A tryptophan on an N-terminal strand marks this site on a DUF1349 domain-containing protein from Nonomuraea. A 66-residue minibinder starts out paired with two of the target's strands, with its helix resting on that tryptophan. All structures and effects on binding described here are computed, not measured.

Target sequence: MLSWSTQNAELFRDTNTASVLLRDAPEGDYTVEAKLRFAPAQGNQQAGILLYENDDRYFKLAHSALPLSRGDGAVLRTSEFAKEGERPTTTPPVSDANGAMFGGPAAETMWLRLSYHHDTANDESEVRAATSGDGEHWVRNGVWTLPAKDPLRIGLFSMNTAGAVAGFDYVRTYRH

Starting binder, the first parent sequence: GEVILFESNGSGMHNIEPLPPTIDKKGYIVFRYKVEEFLLILKAENEKEAEKTRKIAEEILEELRR

In silico complex, binder last:
């Protein structure tokens, strides 16, 4: 098992200090799947997989501890499927390419999938997320797109409030 | 076809090579380590944070070796 503790570091908008493990993706369309063991308990602790161009352009699928608005340290464990894209320069800056979808139960053992497709008609990276609590039955977590630019790499991450250990049993790809 | 990028076999990640730090277009100091077939990347916001970031990287690498 690859064990990787969360650190007090973040990958979001103007804060880009989180550690990531990256490698080249296969050519063409593919799915990346990871088996993750992770029990986040403090706000914003999260771990999972990325399709990553740079810290301003990526797709993220995580098991996340989402802070509840009550402010007492309570969290909701959830699947989080998010993207960040480079936004137009404005004053103040507005990120119109960022988005997050939350949903589905989050188990301490989870399977995470990101499926990549290059939509040639619109010149976009199209990414579909799925999660499973048993490795057999899959919840569809949604679809994000970004304009295609540089190649995406496959990434792993473990970030935000220090003290939770992410365990990756495997990371696999298959081409379509 | 399936390609295995990583599969646990009871051994940690052992083939680790530090690379020279670089500075990215935002001014972050970028620490990089080849770790088996992966590249570990961490960023420090500035030189004041660089030593702390290097120490965090060493802690992560120690954990990955287990």
């Amino acid at each position: 098992m690859l064990s990787w503790s969360t650190q007090n570091a973040e990958l979001f908008r103007d804060t880009n200090t989180a550690s990531v493990l990256l490698r080249d993706a296969p050519e063409g369309d593919y799915t990346v799947e990871a088996k993750l063991r992770f029990a986040p308990a403090q706000g914003n602790q999260q771990a999972g997989i990325l399709l990553y161009e740079n810290d301003d352009r990526y797709f993220k699928l995580a098991h996340s501890a989402l802070p509840l608005s009550r402010g007492d340290g309570a969290v909701l464990r959830t699947s989080e499927f998010a993207k960040e894209g480079e936004r137009p320069t404005t004053t103040p800056p507005v990120s119109d390419a960022n988005g997050a979808m939350f949903g589905g139960p989050a188990a301490e053992t989870m399977w995470l999938r990101l499926s990549y497709h290059h939509d040639t008609a619109n010149d976009e990276s199209e990414v579909r997320a799925a999660t499973s609590g048993d490795g057999e039955h899959w919840v569809r977590n949604g679809v994000w797109t970004l304009p295609a630019k540089d190649p995406l790499r496959i990434g792993l991450f473990s970030m935000n409030t220090a003290g939770a250990v992410a365990g990756f049993d495997y990371v696999r790809t298959y081409r379509h | 076809g399936e390609v295995i990028l990583f599969e646990s076999n009871g051994s940690g990640m052992h083939n680790i090579e530090p690379l020279p730090p670089t500075i990215d277009k935002k001014g972050y100091i970028v620490f990089r380590y080849k770790v088996e077939e992966f590249l570990l990347i961490l960023k420090a916001e500035n030189e004041k944070e660089a030593e702390k970031t290097r120490k965090i990287a060493e802690e992560i690498l120690e954990e990955l070796r287990r």

The first design, L40I, is predicted to weaken binding greatly. Leu40, on the binder's fifth strand, lies against target Leu21, whereas the isoleucine variant cannot be placed reliably on the target. Branching next to the backbone may fit poorly here.

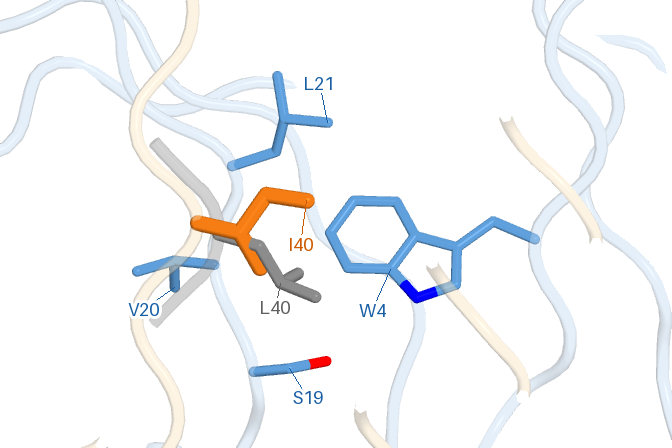
L40I near target Trp4, Ser19, Val20 and Leu21, with the old side chain gray, the new one orange and target residues blue. Throughout, dashed lines are the polar contacts of just the one model drawn; the discussion ignores those that don't recur across predictions.

With L64S, the modelled interaction gets weaker. The helix leucine rests on target Leu2 and Trp4, while serine only grazes Leu2 and Ser3. It is probably too small and polar to cover this hydrophobic patch.

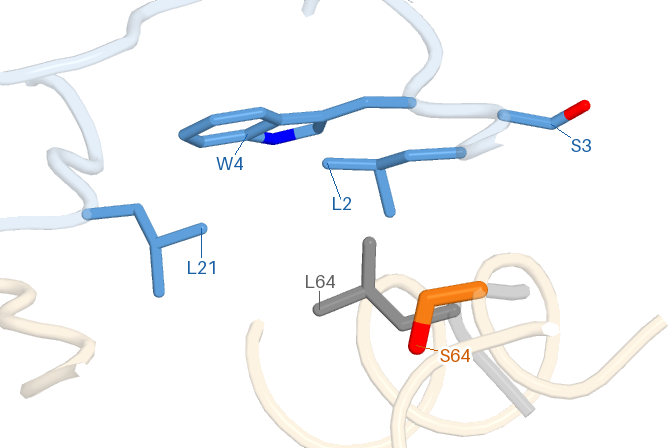
L64S beside target Leu2, Ser3, Trp4 and Leu21.

The pair K43R and E63K is computed to be highly unfavorable. On the fifth strand, arginine keeps the salt bridge to target Asp55 and adds contacts with Asn16 and Tyr52. In the helix, lysine loses the glutamate's hydrogen bonds to target Ser5 and its contact with Trp4. Either mutation could be responsible.

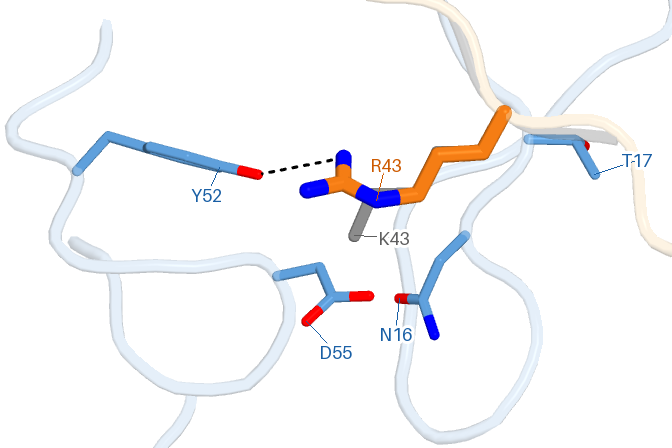
K43R among target Asn16, Thr17, Tyr52 and Asp55.

L40R makes the modelled interaction much weaker. In place of leucine's contact with target Leu21, there is again no dependable placement of the binder. Together with the isoleucine result, this suggests that both shape and nonpolar character matter.

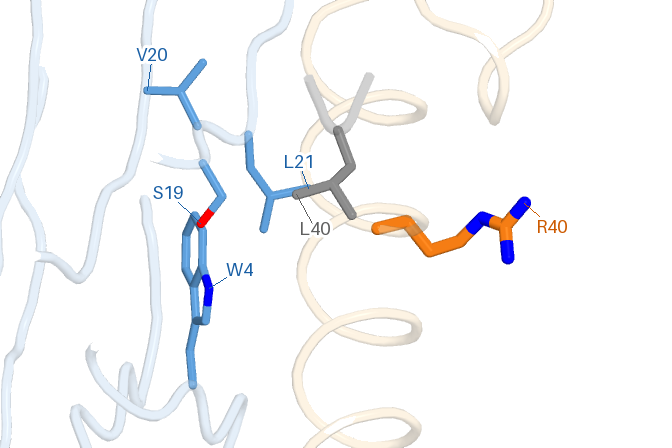
L40R laid onto the parent's pose, with target Trp4, Ser19, Val20 and Leu21.

Combining V35A with E45Q is predicted to weaken binding sharply. Alanine on the fourth strand gives up valine's marginal contact with target Leu21, and the loop glutamine only brushes target Thr17, where glutamate sits closely. Binder Ser8 also loses its hold on target Met1. These modest changes do not readily explain so large an effect.

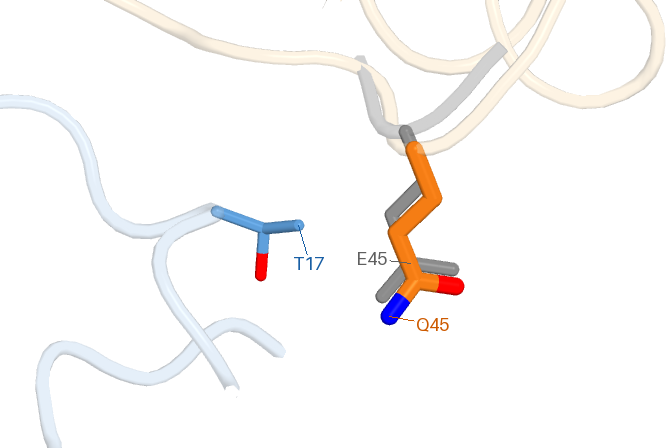
E45Q next to target Thr17.

Combining V3E with E45K is predicted to strengthen binding. On the first strand, glutamate keeps valine's backbone pairing with target Thr173 and adds a salt bridge to Arg23, while the loop lysine leaves target Thr17. The new charge pair is a plausible cause, though neither mutation is tested alone. Both enter the parent sequence.

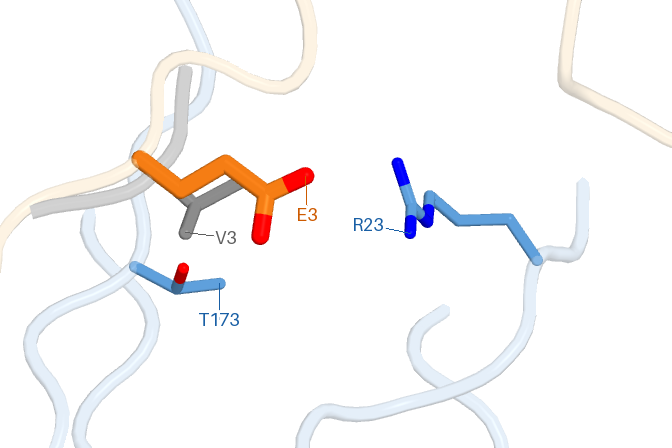
V3E with target Arg23 and Thr173.

F6W is computed to be favorable and is carried forward. Phenylalanine on the first strand contacts target Leu2, Asp169, Tyr170 and Val171, pairing its backbone with Val171. Tryptophan lies against Arg23 and Val171 and pairs with Thr173. Binder Glu3 likewise moves from target Thr173 to Arg175, so the strand slides by two residues. The gain may owe more to this new register than to the indole ring itself.

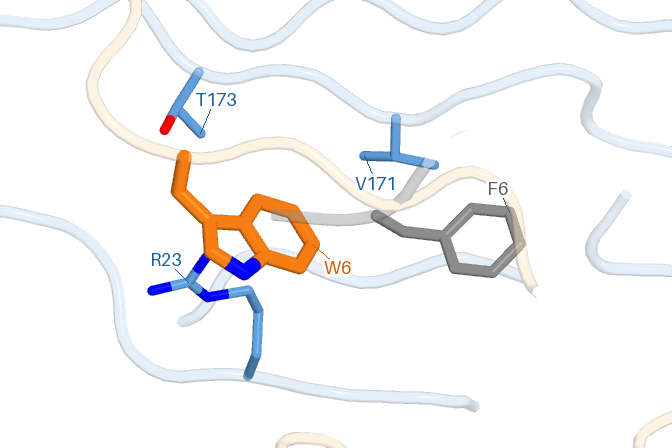
F6W with target Arg23, Val171 and Thr173, the old binder laid onto the new pose.

W6N leaves predicted binding about the same, and tryptophan stays. Asparagine loses target Val171 but retains the Arg23 contact and the backbone pairing with Thr173. In this register, a large ring appears dispensable.

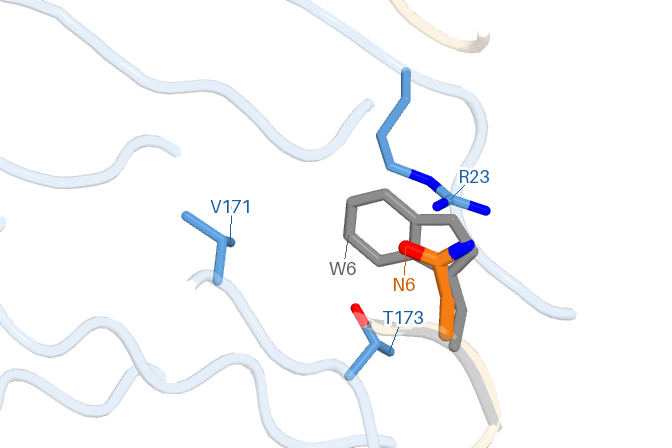
W6N beside target Arg23, Val171 and Thr173.

The modelled interaction gets far weaker with D24L. Asp24, on the binder's third strand, sits close to target Asp55, and leucine hardly reaches that residue. Removing a repulsion would be expected to help, so the local contacts do not explain the result. Farther away, the binder's N-terminal segment loses contacts with target Thr173, Arg175 and His176.

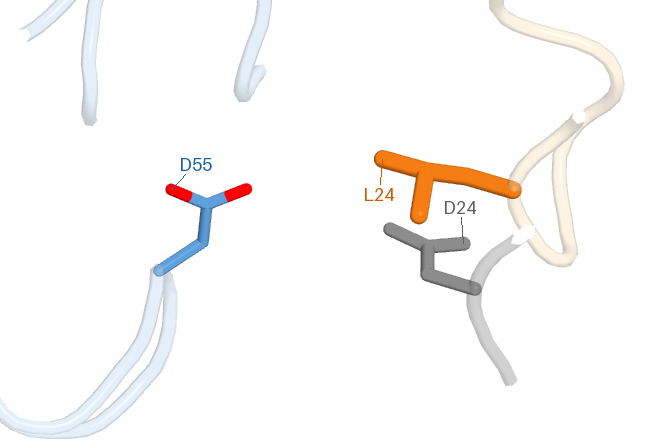
D24L opposite target Asp55.

E63Q is computed to be roughly neutral and is not kept. Glutamine in the helix preserves the hydrogen bonds to target Ser5 and the contact with Trp4, suggesting that the negative charge is unnecessary.

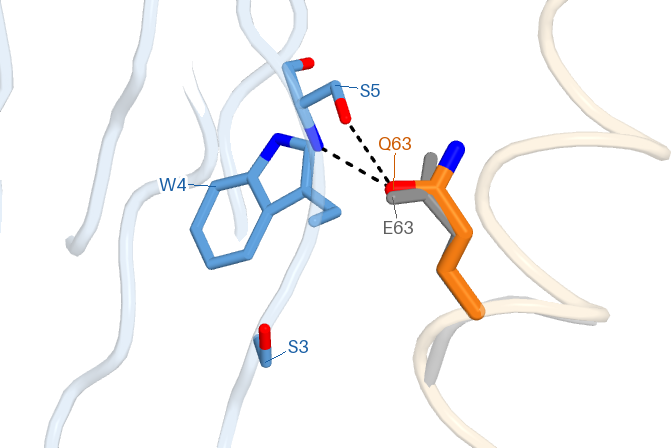
E63Q alongside target Ser3, Trp4 and Ser5.

F38L is predicted to weaken binding. Phenylalanine on the fifth strand spans target Leu2, Leu21 and Arg23, while leucine reaches only the latter two. Binder Asn9 also loses its backbone hydrogen bond to target Met1. The broader ring probably fills this space better.

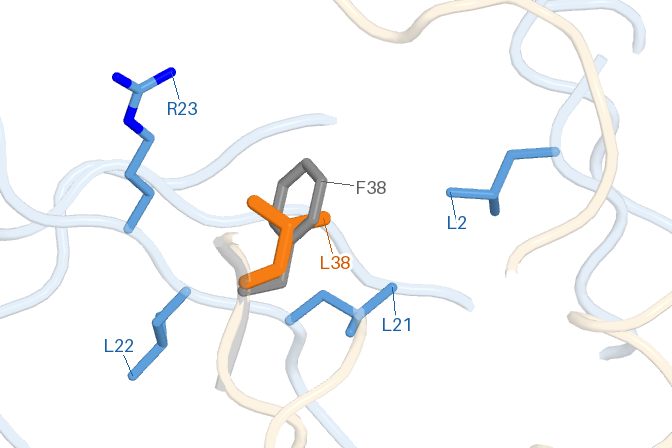
F38L among target Leu2, Leu21, Leu22 and Arg23.

With L5I, the modelled interaction hardly changes, so the parent sequence stands. Isoleucine on the first strand keeps target Pro26, Arg175 and the backbone pairing with Thr173, while trading packing against Tyr174 for Thr173. Either aliphatic shape seems adequate.

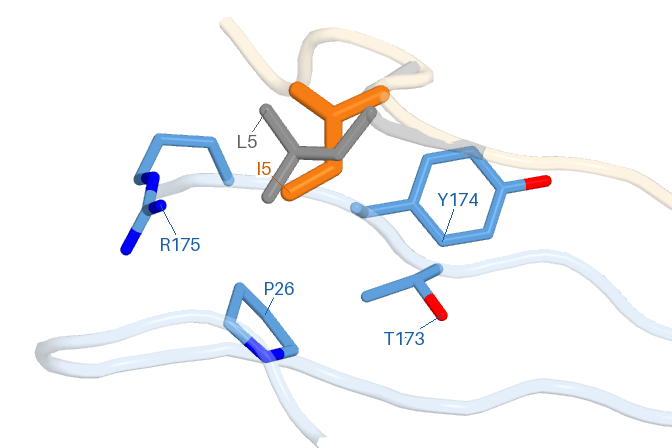
L5I with target Pro26, Thr173, Tyr174 and Arg175.

A design carrying W6F and L39T has little effect on predicted binding and is not adopted. Phenylalanine keeps target Arg23 and exchanges packing against Val171 for Pro26 and Thr173. Threonine on the fifth strand makes the same backbone hydrogen bond to target Leu22 as leucine, a bond that needs no particular side chain.

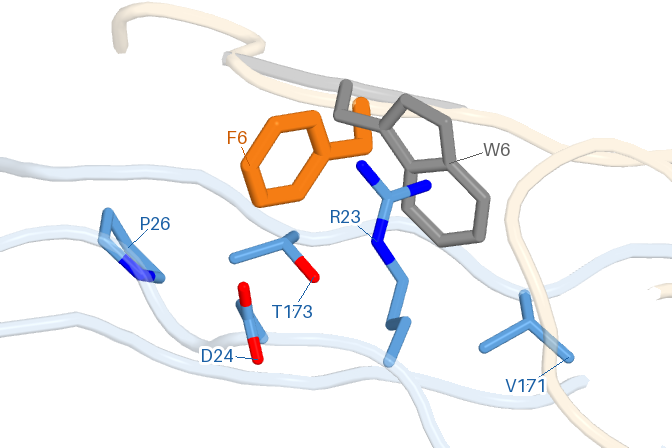
W6F near target Arg23, Pro26, Val171 and Thr173.

With G10L, the modelled interaction gets stronger. The loop glycine merely skims target Met1 and Leu2, whereas leucine settles against Leu2, Leu156, Phe168 and Val171. It likely buries a hydrophobic pocket that glycine cannot fill, although binder Met13 and Phe38 lose contact with target Leu2. The mutation joins the parent sequence.

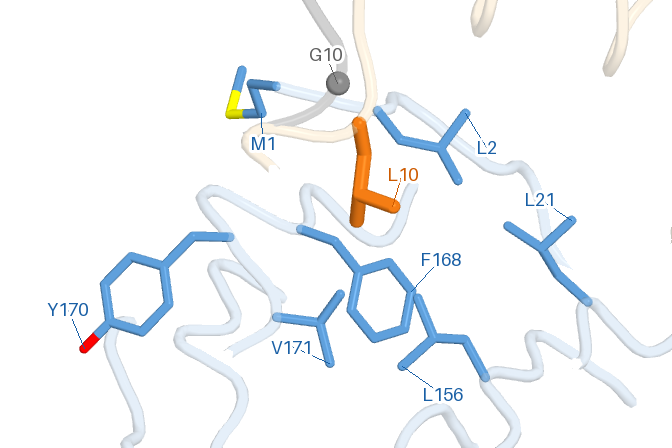
G10L among target Leu2, Leu156, Phe168 and Val171.

I4E is computed to be unfavorable. Isoleucine on the first strand has only glancing contact with target Arg172, Thr173 and Tyr174. Glutamate gains a salt bridge and a backbone hydrogen bond with Arg175, but binder Leu5 loses target Pro26 and its pairing with Thr173, and binder Glu2 loses its salt bridge to target Arg113. The new attraction may pull the strand out of alignment.

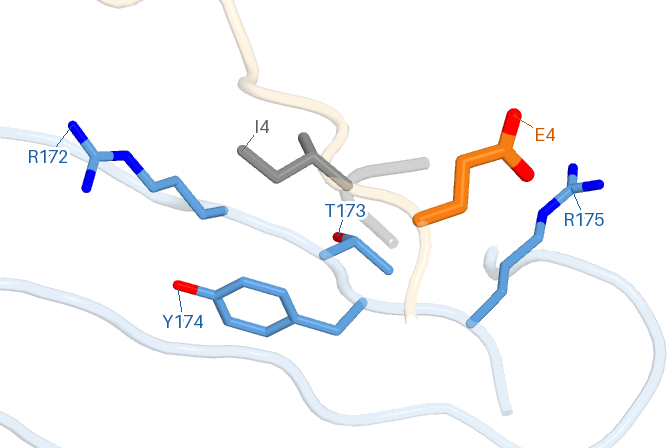
I4E beside target Arg172, Thr173, Tyr174 and Arg175.

N9I leaves the modelled interaction essentially unchanged and is not retained. Both loop residues bond to target Met1 through the backbone, which may be why the side chain matters little.

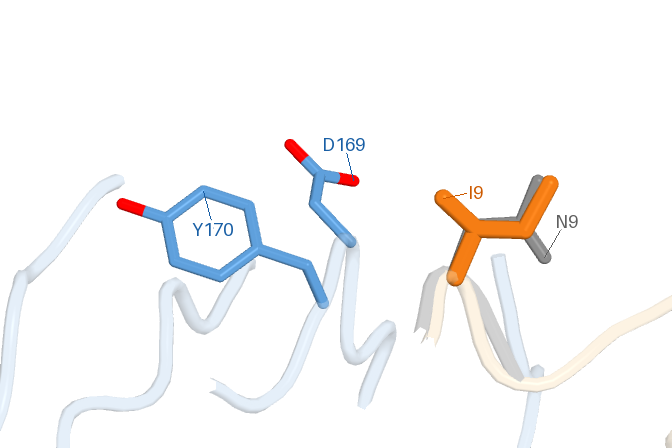
N9I near target Asp169 and Tyr170.

The best design overall carries V3E, F6W, G10L and E45K. It is predicted to bind much more strongly than the start, with a confidently modelled interface.

Final sequence: GEEILWESNLSGMHNIEPLPPTIDKKGYIVFRYKVEEFLLILKAKNEKEAEKTRKIAEEILEELRR

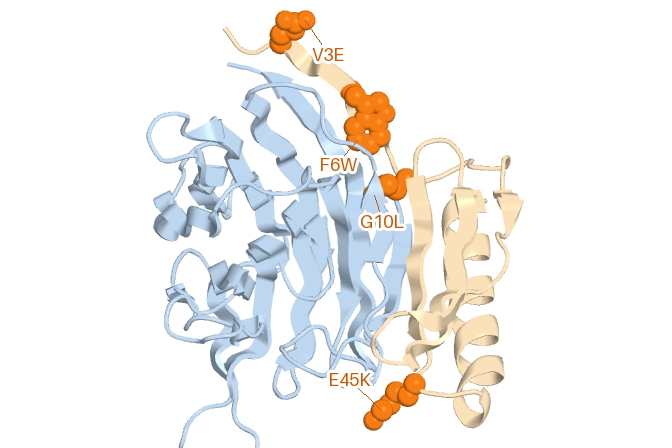
The final complex, with the target pale blue, the binder pale orange and side chains that differ from the start as orange spheres.

The predictions favor a binder that pairs backbones along two target strands: binder positions 3, 5, 6 and 8 with target Arg175, Thr173 and Val171, and positions 39 and 41 with target Leu22 and Val20. Hydrophobic side chains complete the interface. These are leucine at 10 for the pocket by target Leu156 and Phe168, phenylalanine at 38 and leucine at 40 over target Leu21, and leucine at 64 by target Leu2. Glutamate at 3 and lysine at 45 are favored as a pair, while positions 5, 6, 9 and 39 tolerate the alternatives tried in the shifted register, as 63 tolerates glutamine.

The predictions disfavor isoleucine or arginine at binder position 40, smaller side chains at 38 or 64, leucine at 24, and the combinations K43R with E63K and V35A with E45Q. They also argue against glutamate at 4, where a new salt bridge comes at the cost of neighboring strand contacts.